Target, a phage tail protein from Campylobacterales: MKKITINGKEVTVREPKVRDMRAVAHHASEEDKEVHLIANLTGMSVDEIDDLSVQDYKKLQKELHDFLA

Starting antibody Fv, heavy-chain then light-chain variable domain: VH: EVQLVESGGGLVQPGGSLRLSCAASGFTFSRSLMSWVRQAPGKGLEWVANIDPKNGKTYYLDSLKGRFTISRDNAKNSLYLQMNSLRAEDTAVYYCARYNYTLFEEGKPWGQGTLVTVSS VL: DIQMTQSPSSLSASVGDRVTITCRASQGIDIDLAWYQQKPGKAPKLLLYAIDILLSGVPSRFSGSGSGTDFTLTISSLQPEDFATYYCQQLYSNPWTFGQGTKVEIK

Backbone model:
């Protein structure tokens, strides 16, 4: 698990497992796969993720990228 | 696949107007922050304007404020740039850009551009 | 406004060389840095974002590093197709300014 700050709030990002990747594989677009994956790993809703700035979304992407590296 | 296709460029006299369009597909346009970026011949890249997908707030390069208007139509998956009072220094290729990338997509966040030439 | 300064403005290199290009921001930009490659007559191509996230389909010889105000694009072993102009861009605050570009030419 990793904790990061988004809009002054602490967000916990769980380490993804193969099950998590398979759970989102059915989405038609890469955008939907990623947003739903991040939602599952953080406990955020898709609506909460859609309300993030591009900058704050990139912070979540960077944590996911670092786990997958 | 993500596609961005710019159109509406052409030759226009100083003081004239043009409206650029960008047709988007392959992603959720209504969720995406969209931008115009331009490049004058032989010069570097210059950011022109942004439009926020959430609240519709717009931002402009200061020197263009009042002459250029960025807008979007989410029902048509389209981005626009209205350019008024055009000057020779506005001559450039104009690119439509998307800034909501994913980790897994192949990178084509920008279109191929449309040329605007402002000349007498 | 945040100014982005690239160094060098141009360089000449041979195939196989390790090439580094630097980008300095006039203030801290967190992780909000992107790198682009542009060949003559073509649209810019995004290589990296968030300092070091490589876009899918971009060769692994490209890498990014840095923090705060100082950032670097590295090409570990230059290939013939890498001769191009490279730009950095900050996306921390509007206006989202670009560096002036670095032209990489064959020696």
């Amino acid at each position: 698990m990793k904790k990061i700050t988004i809009n002054g709030k602490e967000v916990t990002v769980r380490e993804p497992k193969v099950r998590d990747m398979r759970a989102v594989a059915h989405h038609a677009s890469e955008e939907d796969k990623e947003v739903h994956l991040i939602a599952n790993l953080t406990g955020m809703s898709v609506d909460e993720i859609d309300d993030l700035s591009v900058q704050d979304y990139k912070k979540l992407q960077k944590e996911l990228h670092d786990f997958l590296a | 696949e993500v596609q961005l296709v710019e159109s509406g460029g052409g030759l226009v006299q100083p003081g004239g107007s043009l409206r650029l369009s960008c047709a988007a597909s392959g992603f959720t346009f209504s969720r995406s922050l969209m931008s115009w970026v331009r490049q004058a011949p032989g010069k570097g890249l210059e950011w022109v304007a942004n439009i926020d997908p959430k609240n519709g707030k717009t931002y402009y390069l200061d020197s263009l404020k009042g002459r250029f208007t960025i807008s979007r139509d989410n029902a048509k998956n389209s981005l626009y740039l209205q350019m008024n009072s055009l000057r020779a220094e506005d001559t450039a290729v104009y690119y439509c850009a998307r800034y909501n990338y994913t980790l897994f997509e192949e990178g084509k966040p920008w279109g191929q551009g449309t040329l605007v030439t402002v000349s007498s | 406004d945040i100014q982005m300064t690239q160094s060098p403005s141009s360089l000449s290199a041979s195939v196989g060389d390790r090439v580094t290009i630097t980008c300095r921001a006039s203030q801290g930009i967190d992780i909000d840095l992107a790198w682009y490659q542009q060949k003559p007559g073509k649209a810019p191509k995004l290589l990296l974002y968030a300092i070091d996230i490589l876009l899918s389909g971009v060769p692994s010889r490209f890498s990014g590093s840095g923090s705060g105000t100082d950032f670097t694009l590295t090409i570990s072993s230059l290939q013939p197709e890498d001769f191009a102009t490279y730009y950095c861009q900050q996306l921390y605050s509007n206006p989202w300014t670009f560096g002036q570009g670095t032209k990489v030419e064959i020696k």

Structures and binding changes alike are computed, the latter by a model that judges predicted interfaces; nothing here is measured. Antibody residues are numbered sequentially along each chain.

The modelled site lies on helices of the target and has two differently charged sides. One is acidic, with Glu30, Glu31, Asp32, Glu34, Asp50 and Asp51. The other is basic, with Lys58, Lys59 and Lys62. Val54, Leu64 and Leu68 add apolar surface, and Gln55, Gln61 and His65 add polar groups. In the starting model, heavy-chain Arg31 forms salt bridges with the acidic side, while heavy-chain Leu103 and Phe104 lie against Leu64 and Leu68. The light chain mostly covers the lysines: Asp30 pairs with Lys59, Asp52 pairs with Lys62, and Ile31 and Ile53 lie over the lysine side chains. This design is the first reference.

## Mutant 1: serine in place of light-chain Trp96

Trp96 sits in CDR-L3 and makes only marginal contact with target Gln55. The substitution exchanges a large aromatic side chain for a small polar one. Predicted affinity is essentially unchanged, and the reference stays as it is. Ser96 has no steady contact with the target, while light-chain Asp32 gains a salt bridge with Lys58. The likely reason for the small effect is that Trp96 contributes little contact to begin with.

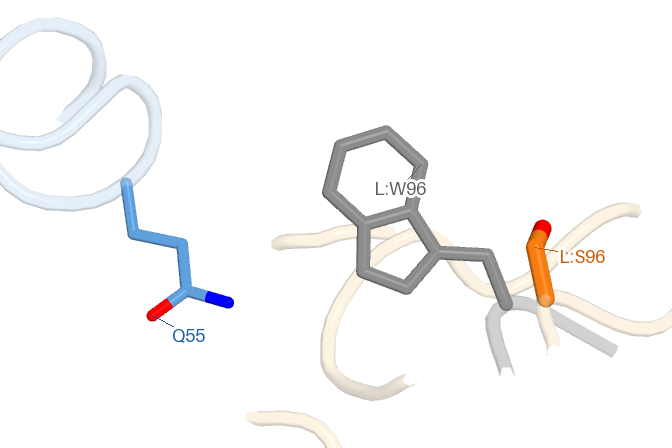
Serine in place of light-chain Trp96, with the old side chain in gray, the new one in orange and target Gln55 in blue. These views use one predicted model apiece and draw its polar contacts as dashes; the text follows the consensus of the predictions, so the two can differ.

## Mutant 2: aspartate in place of light-chain Ile31

Ile31, in CDR-L1, packs against target Lys58, Lys59 and Lys62. Aspartate is smaller and brings a negative charge to this basic patch. The modelled interface deteriorates sharply, so Ile31 is kept. The model gives no trustworthy placement for the mutant, and its contacts cannot be read. Presumably the charge does not make up for the lost apolar cover over the lysine side chains.

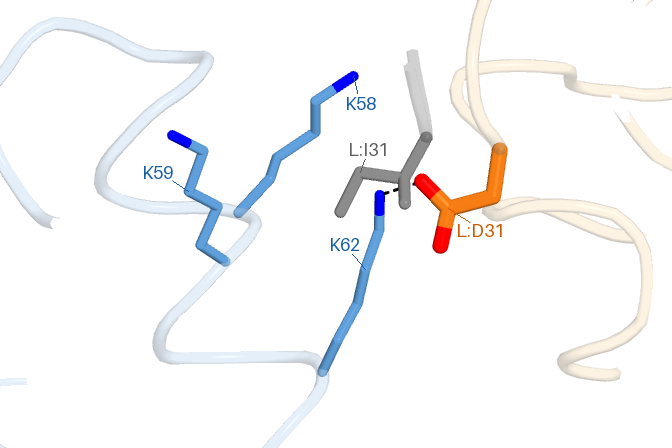
Aspartate in place of light-chain Ile31, near target Lys58, Lys59 and Lys62.

## Mutant 3: arginine in place of heavy-chain Leu103

Leu103 lies in CDR-H3. Its backbone hydrogen-bonds to target Glu34, and its side chain packs on Glu34, Leu64 and His65. Arginine could in principle pair with the glutamate, but it is long and charged. The substitution is expected to hurt binding badly, and the reference is unchanged. Without a reliable modelled pose, the new contacts are unknown; a plausible cause is the loss of an apolar side chain beside Leu64.

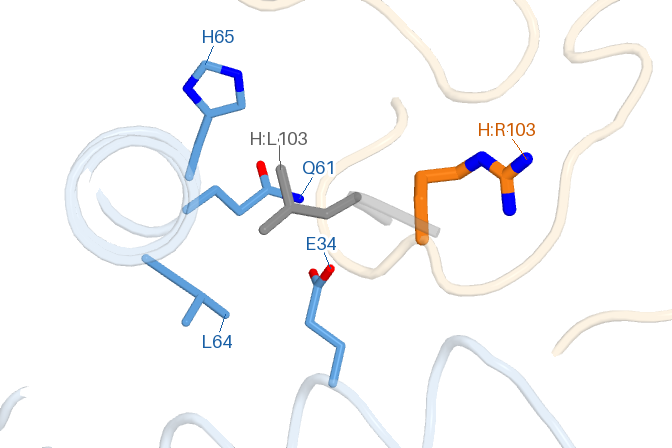
Arginine in place of heavy-chain Leu103, laid onto the earlier pose near target Glu34, Gln61, Leu64 and His65.

## Mutant 4: tyrosine in place of light-chain Asp52

Asp52, in CDR-L2, forms a salt bridge with target Lys62. Tyrosine gives up that charge for a larger aromatic side chain with a hydroxyl group. Predicted affinity increases clearly, and Tyr52 enters the reference. It hydrogen-bonds to Lys62 and Asp66 and packs on Lys62, His65 and Asp66, although two backbone hydrogen bonds elsewhere, from heavy-chain Tyr99 and light-chain Ala50, disappear. The broader contact probably outweighs the lost salt bridge.

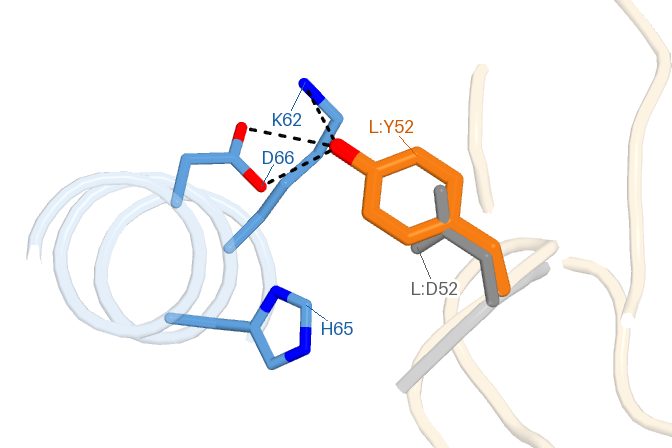
Tyrosine in place of light-chain Asp52, near target Lys62, His65 and Asp66.

## Mutant 5: histidine in place of light-chain Ile53

Ile53, next to Tyr52 in CDR-L2, packs on target Lys62 and His65. Histidine is also sizeable, but it is polar. Predicted affinity falls, and Ile53 remains. The mutant's interface is not modelled with enough confidence to describe. One reading is that a polar ring is a poorer cover for this surface than an apolar side chain.

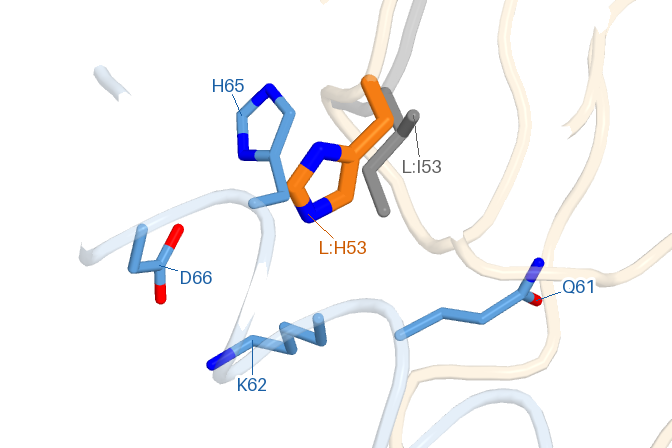
Histidine in place of light-chain Ile53, laid onto the earlier pose near target Gln61, Lys62, His65 and Asp66.

## Mutant 6: asparagine in place of light-chain Asp32

Asp32, in CDR-L1, packs on target Gln55. Asparagine keeps much the same size and removes the negative charge. The prediction barely moves, and the reference keeps Asp32. Asn32 still packs on Gln55. Elsewhere, heavy-chain Tyr99 regains its backbone hydrogen bond to Lys58, while light-chain Asp30 loses its salt bridge with Lys59. The similar size probably explains why the local packing survives.

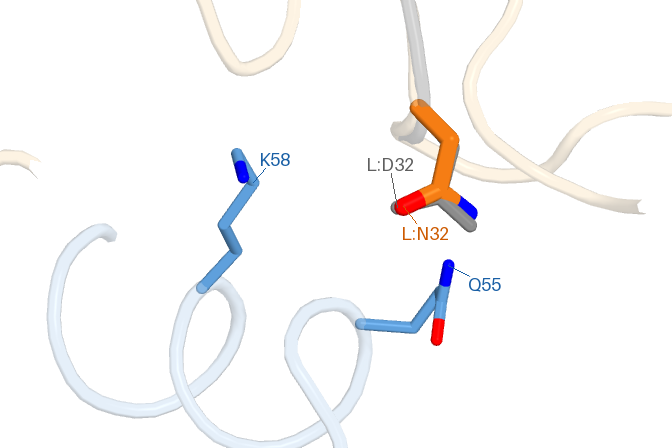
Asparagine in place of light-chain Asp32, near target Gln55 and Lys58.

## Mutant 7: threonine in place of light-chain Ile53

This substitution returns to Ile53 and its packing on target Lys62 and His65. Threonine is branched like isoleucine, but smaller and more polar. The modelled interface deteriorates severely, more than with histidine, and Ile53 stays. Again no dependable pose shows what replaces the old contacts. Both results fit a need for apolar bulk here.

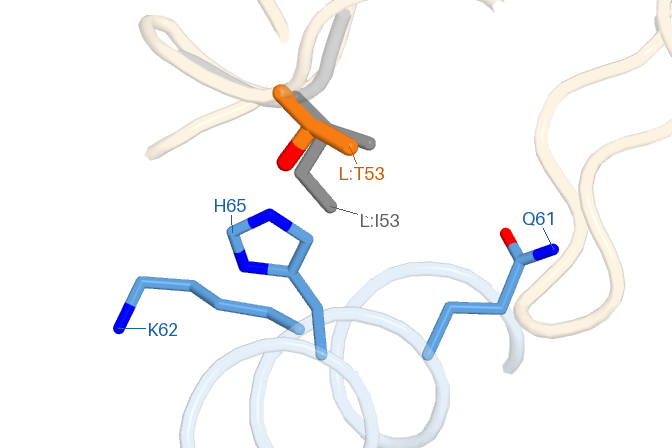
Threonine in place of light-chain Ile53, laid onto the earlier pose near target Gln61, Lys62 and His65.

## Mutant 8: aspartate in place of light-chain Leu91

Leu91 is in CDR-L3, where its backbone hydrogen-bonds to target Gln55. Aspartate replaces an apolar side chain with an acidic one. The substitution is expected to help, by a clear margin, and Asp91 joins Tyr52 in the reference. The backbone hydrogen bond remains, and the new side chain forms a salt bridge with Lys58. Other contacts appear too, including a salt bridge between heavy-chain Arg98 and target Glu31. The added charge pairing is a likely contributor.

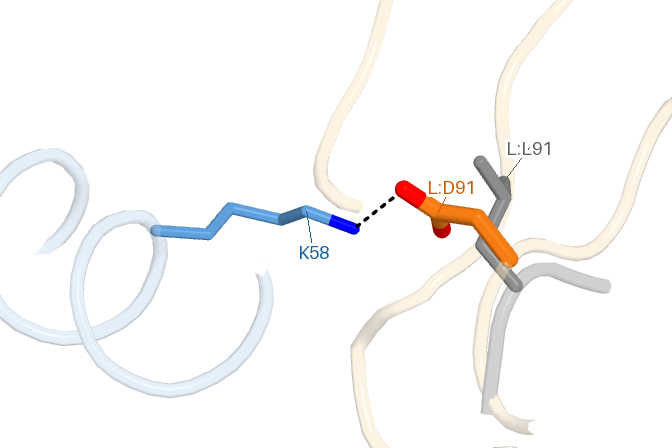
Aspartate in place of light-chain Leu91, near target Lys58.

## Mutant 9: valine in place of heavy-chain Thr28

In the current reference, Thr28 of CDR-H1 only grazes target Glu31. Valine has a similar size but lacks the hydroxyl group. Predicted affinity holds steady, so Thr28 is retained. The backbone of Val28 hydrogen-bonds to Glu31, a contact that does not depend on the side chain's hydroxyl. That may be why the exchange is tolerated.

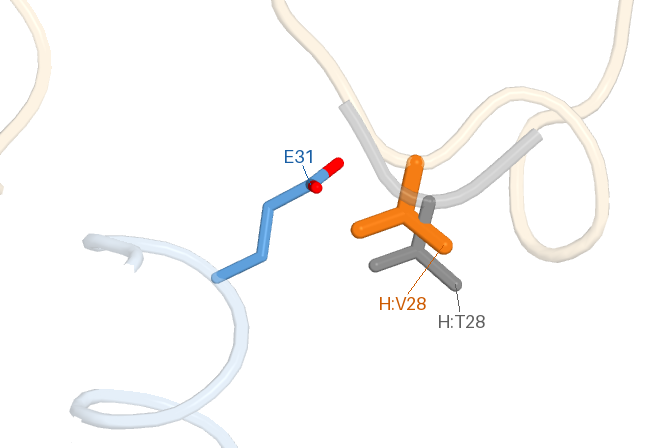
Valine in place of heavy-chain Thr28, near target Glu31.

## Mutant 10: leucine in place of heavy-chain Tyr99

Tyr99, in CDR-H3, packs on target Val54 and hydrogen-bonds to Lys58. Leucine is apolar and cannot make that side-chain hydrogen bond. The modelled interface neither improves nor deteriorates appreciably, and Tyr99 stays. Leu99 touches Val54 only lightly, and light-chain Ala50 no longer packs on Lys58. Tyrosine's contacts here therefore seem dispensable in the model.

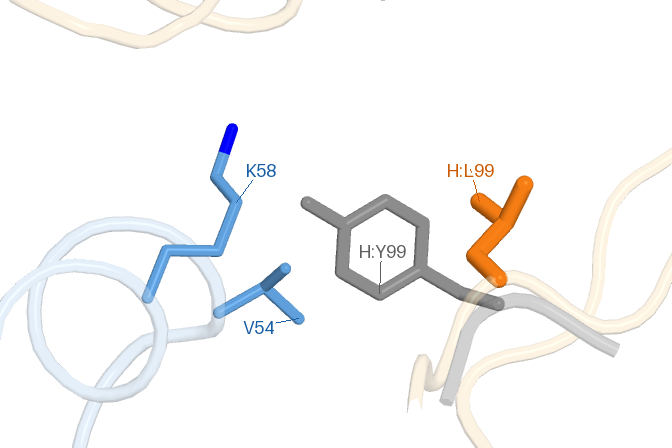
Leucine in place of heavy-chain Tyr99, near target Val54 and Lys58.

## Mutant 11: phenylalanine in place of heavy-chain Tyr101, with histidine in place of light-chain Ile31

Tyr101, in CDR-H3, hydrogen-bonds to target Gln61 through its backbone. Ile31 packs on Lys58, Lys59 and Lys62. Together the two substitutions lower predicted affinity, and neither is carried forward. Phe101 keeps the backbone hydrogen bond, whereas His31 packs only on Lys62. The reduced cover over the lysines is a likely factor, but the pair does not separate the two effects.

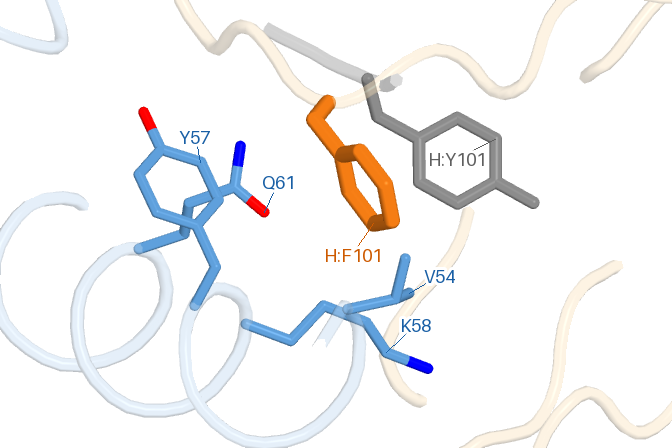
Phenylalanine in place of heavy-chain Tyr101, near target Val54, Tyr57, Lys58 and Gln61.

## Mutant 12: phenylalanine in place of light-chain Tyr52, with threonine in place of light-chain Ile53

Tyr52 hydrogen-bonds to target Lys62 and Asp66 and packs on Lys62 and His65, which Ile53 also covers. Phenylalanine keeps the aromatic ring but loses the hydroxyl. The double mutant is predicted to bind far worse, and both original residues stay. Its pose is too uncertain to interpret. Threonine at position 53 already brings a severe loss alone, so this result says little about phenylalanine at 52.

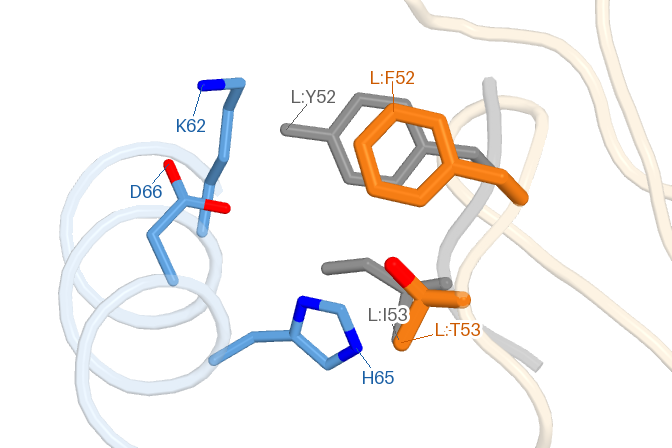
Phenylalanine in place of light-chain Tyr52 and threonine in place of light-chain Ile53, near target Lys62, His65 and Asp66.

## Mutant 13: asparagine in place of heavy-chain Thr102, with glutamine in place of light-chain Leu55

Thr102, in CDR-H3, packs on target Glu31 and Glu34. Leu55, in CDR-L2, has no steady target contact. With both substitutions, predicted affinity rises clearly, and both enter the reference. The Asn102 side chain hydrogen-bonds to the backbone of Glu30 and packs on Glu30 and Glu34; Gln55 still has no steady contact. The new hydrogen bond may help, but the two contributions are not isolated.

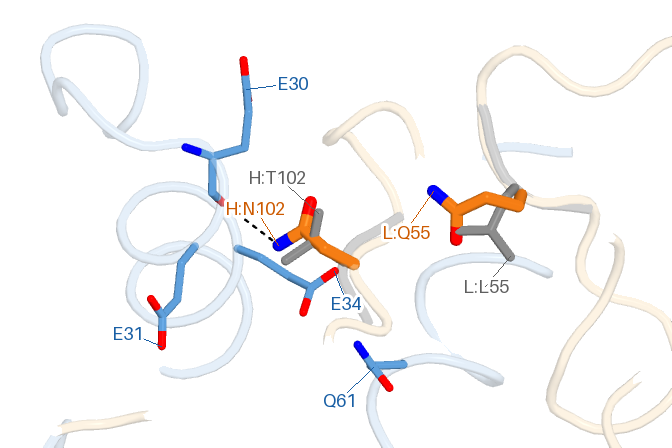
Asparagine in place of heavy-chain Thr102 and glutamine in place of light-chain Leu55, near target Glu30, Glu31, Glu34 and Gln61.

## Mutant 14: glutamate in place of heavy-chain Tyr99

In the updated reference, Tyr99 packs on target Val54 but no longer hydrogen-bonds to Lys58. Glutamate introduces a negative charge. The modelled interface improves clearly, and Glu99 is adopted. Its own contact with Val54 is slight, while heavy-chain Leu33 now packs on Val54 and Leu103 on Glu34 and Gln61. Phe104 loses packing on target Met21 and Leu37. A negative charge near the lysines could be favorable, but no direct pairing appears, so the contacts leave the gain largely unexplained.

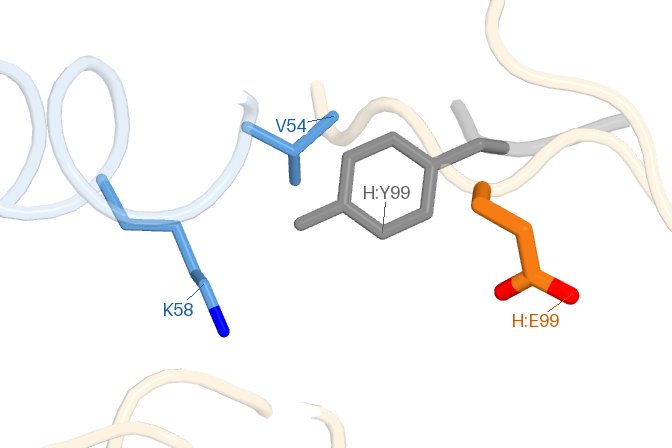
Glutamate in place of heavy-chain Tyr99, near target Val54 and Lys58.

## Mutant 15: valine in place of heavy-chain Phe104

Phe104, in CDR-H3, packs on target Leu68. Valine is also apolar, but much smaller and not aromatic. Predicted affinity decreases, and Phe104 is kept. Val104 packs on Glu30 instead of Leu68. The smaller side chain probably cannot replace the apolar contact made by the ring.

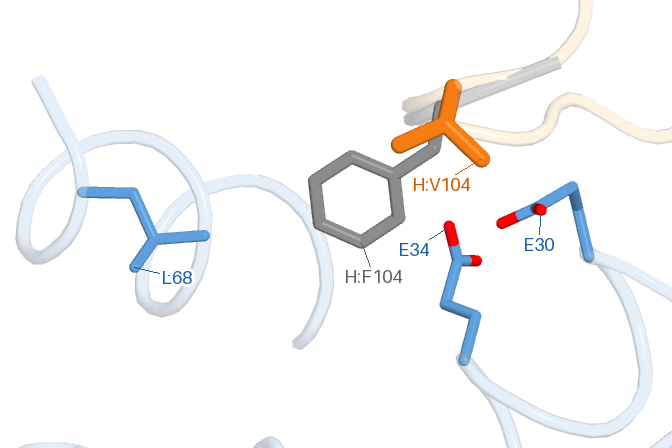
Valine in place of heavy-chain Phe104, near target Glu30, Glu34 and Leu68.

## The best design and what the site favors

The best design is the reference from mutant 14. It carries light-chain Tyr52, Asp91 and Gln55 and heavy-chain Asn102 and Glu99, and its predicted gain over the starting antibody is large.

Final antibody Fv, heavy-chain then light-chain variable domain: VH: EVQLVESGGGLVQPGGSLRLSCAASGFTFSRSLMSWVRQAPGKGLEWVANIDPKNGKTYYLDSLKGRFTISRDNAKNSLYLQMNSLRAEDTAVYYCARENYNLFEEGKPWGQGTLVTVSS VL: DIQMTQSPSSLSASVGDRVTITCRASQGIDIDLAWYQQKPGKAPKLLLYAIYILQSGVPSRFSGSGSGTDFTLTISSLQPEDFATYYCQQDYSNPWTFGQGTKVEIK

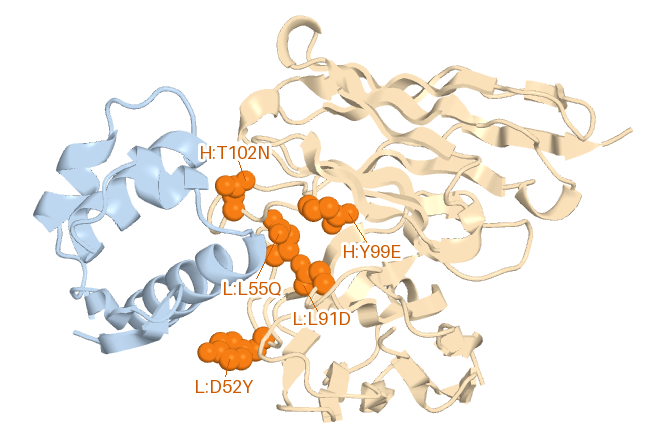
The whole final complex, with the target in pale blue, the antibody in pale orange and the side chains that differ from the start shown as orange spheres.

The predictions favor a binder that matches both charged sides while keeping its apolar contacts. Facing the target's acidic residues, heavy-chain Arg31, Lys54 and Arg98 supply positive charge in the final model. Facing its lysines, light-chain Asp30, Asp32 and Asp91 supply negative charge, though losing the charge at position 32 costs little in the one test made.

Charge alone is not enough. Light-chain Ile31 and Ile53 are best kept as apolar cover over the lysine side chains: aspartate at 31 and threonine or histidine at 53 are all predicted to hurt, and histidine at 31 appears in a weaker pair. Light-chain position 52 favors tyrosine over aspartate, combining ring packing with hydrogen bonds; whether the hydroxyl is essential remains open.

On the heavy chain, position 103 favors leucine over arginine, and position 104 favors phenylalanine over the smaller valine. Position 99 tolerates leucine and favors glutamate, for reasons the contacts do not settle. Asparagine at heavy-chain 102 is promising but was tested only alongside glutamine at light-chain 55, and neither has a confident contact in the final model. The main things to avoid are polar or charged replacements in the apolar contacts and trimming the aromatic ring that reaches Leu68.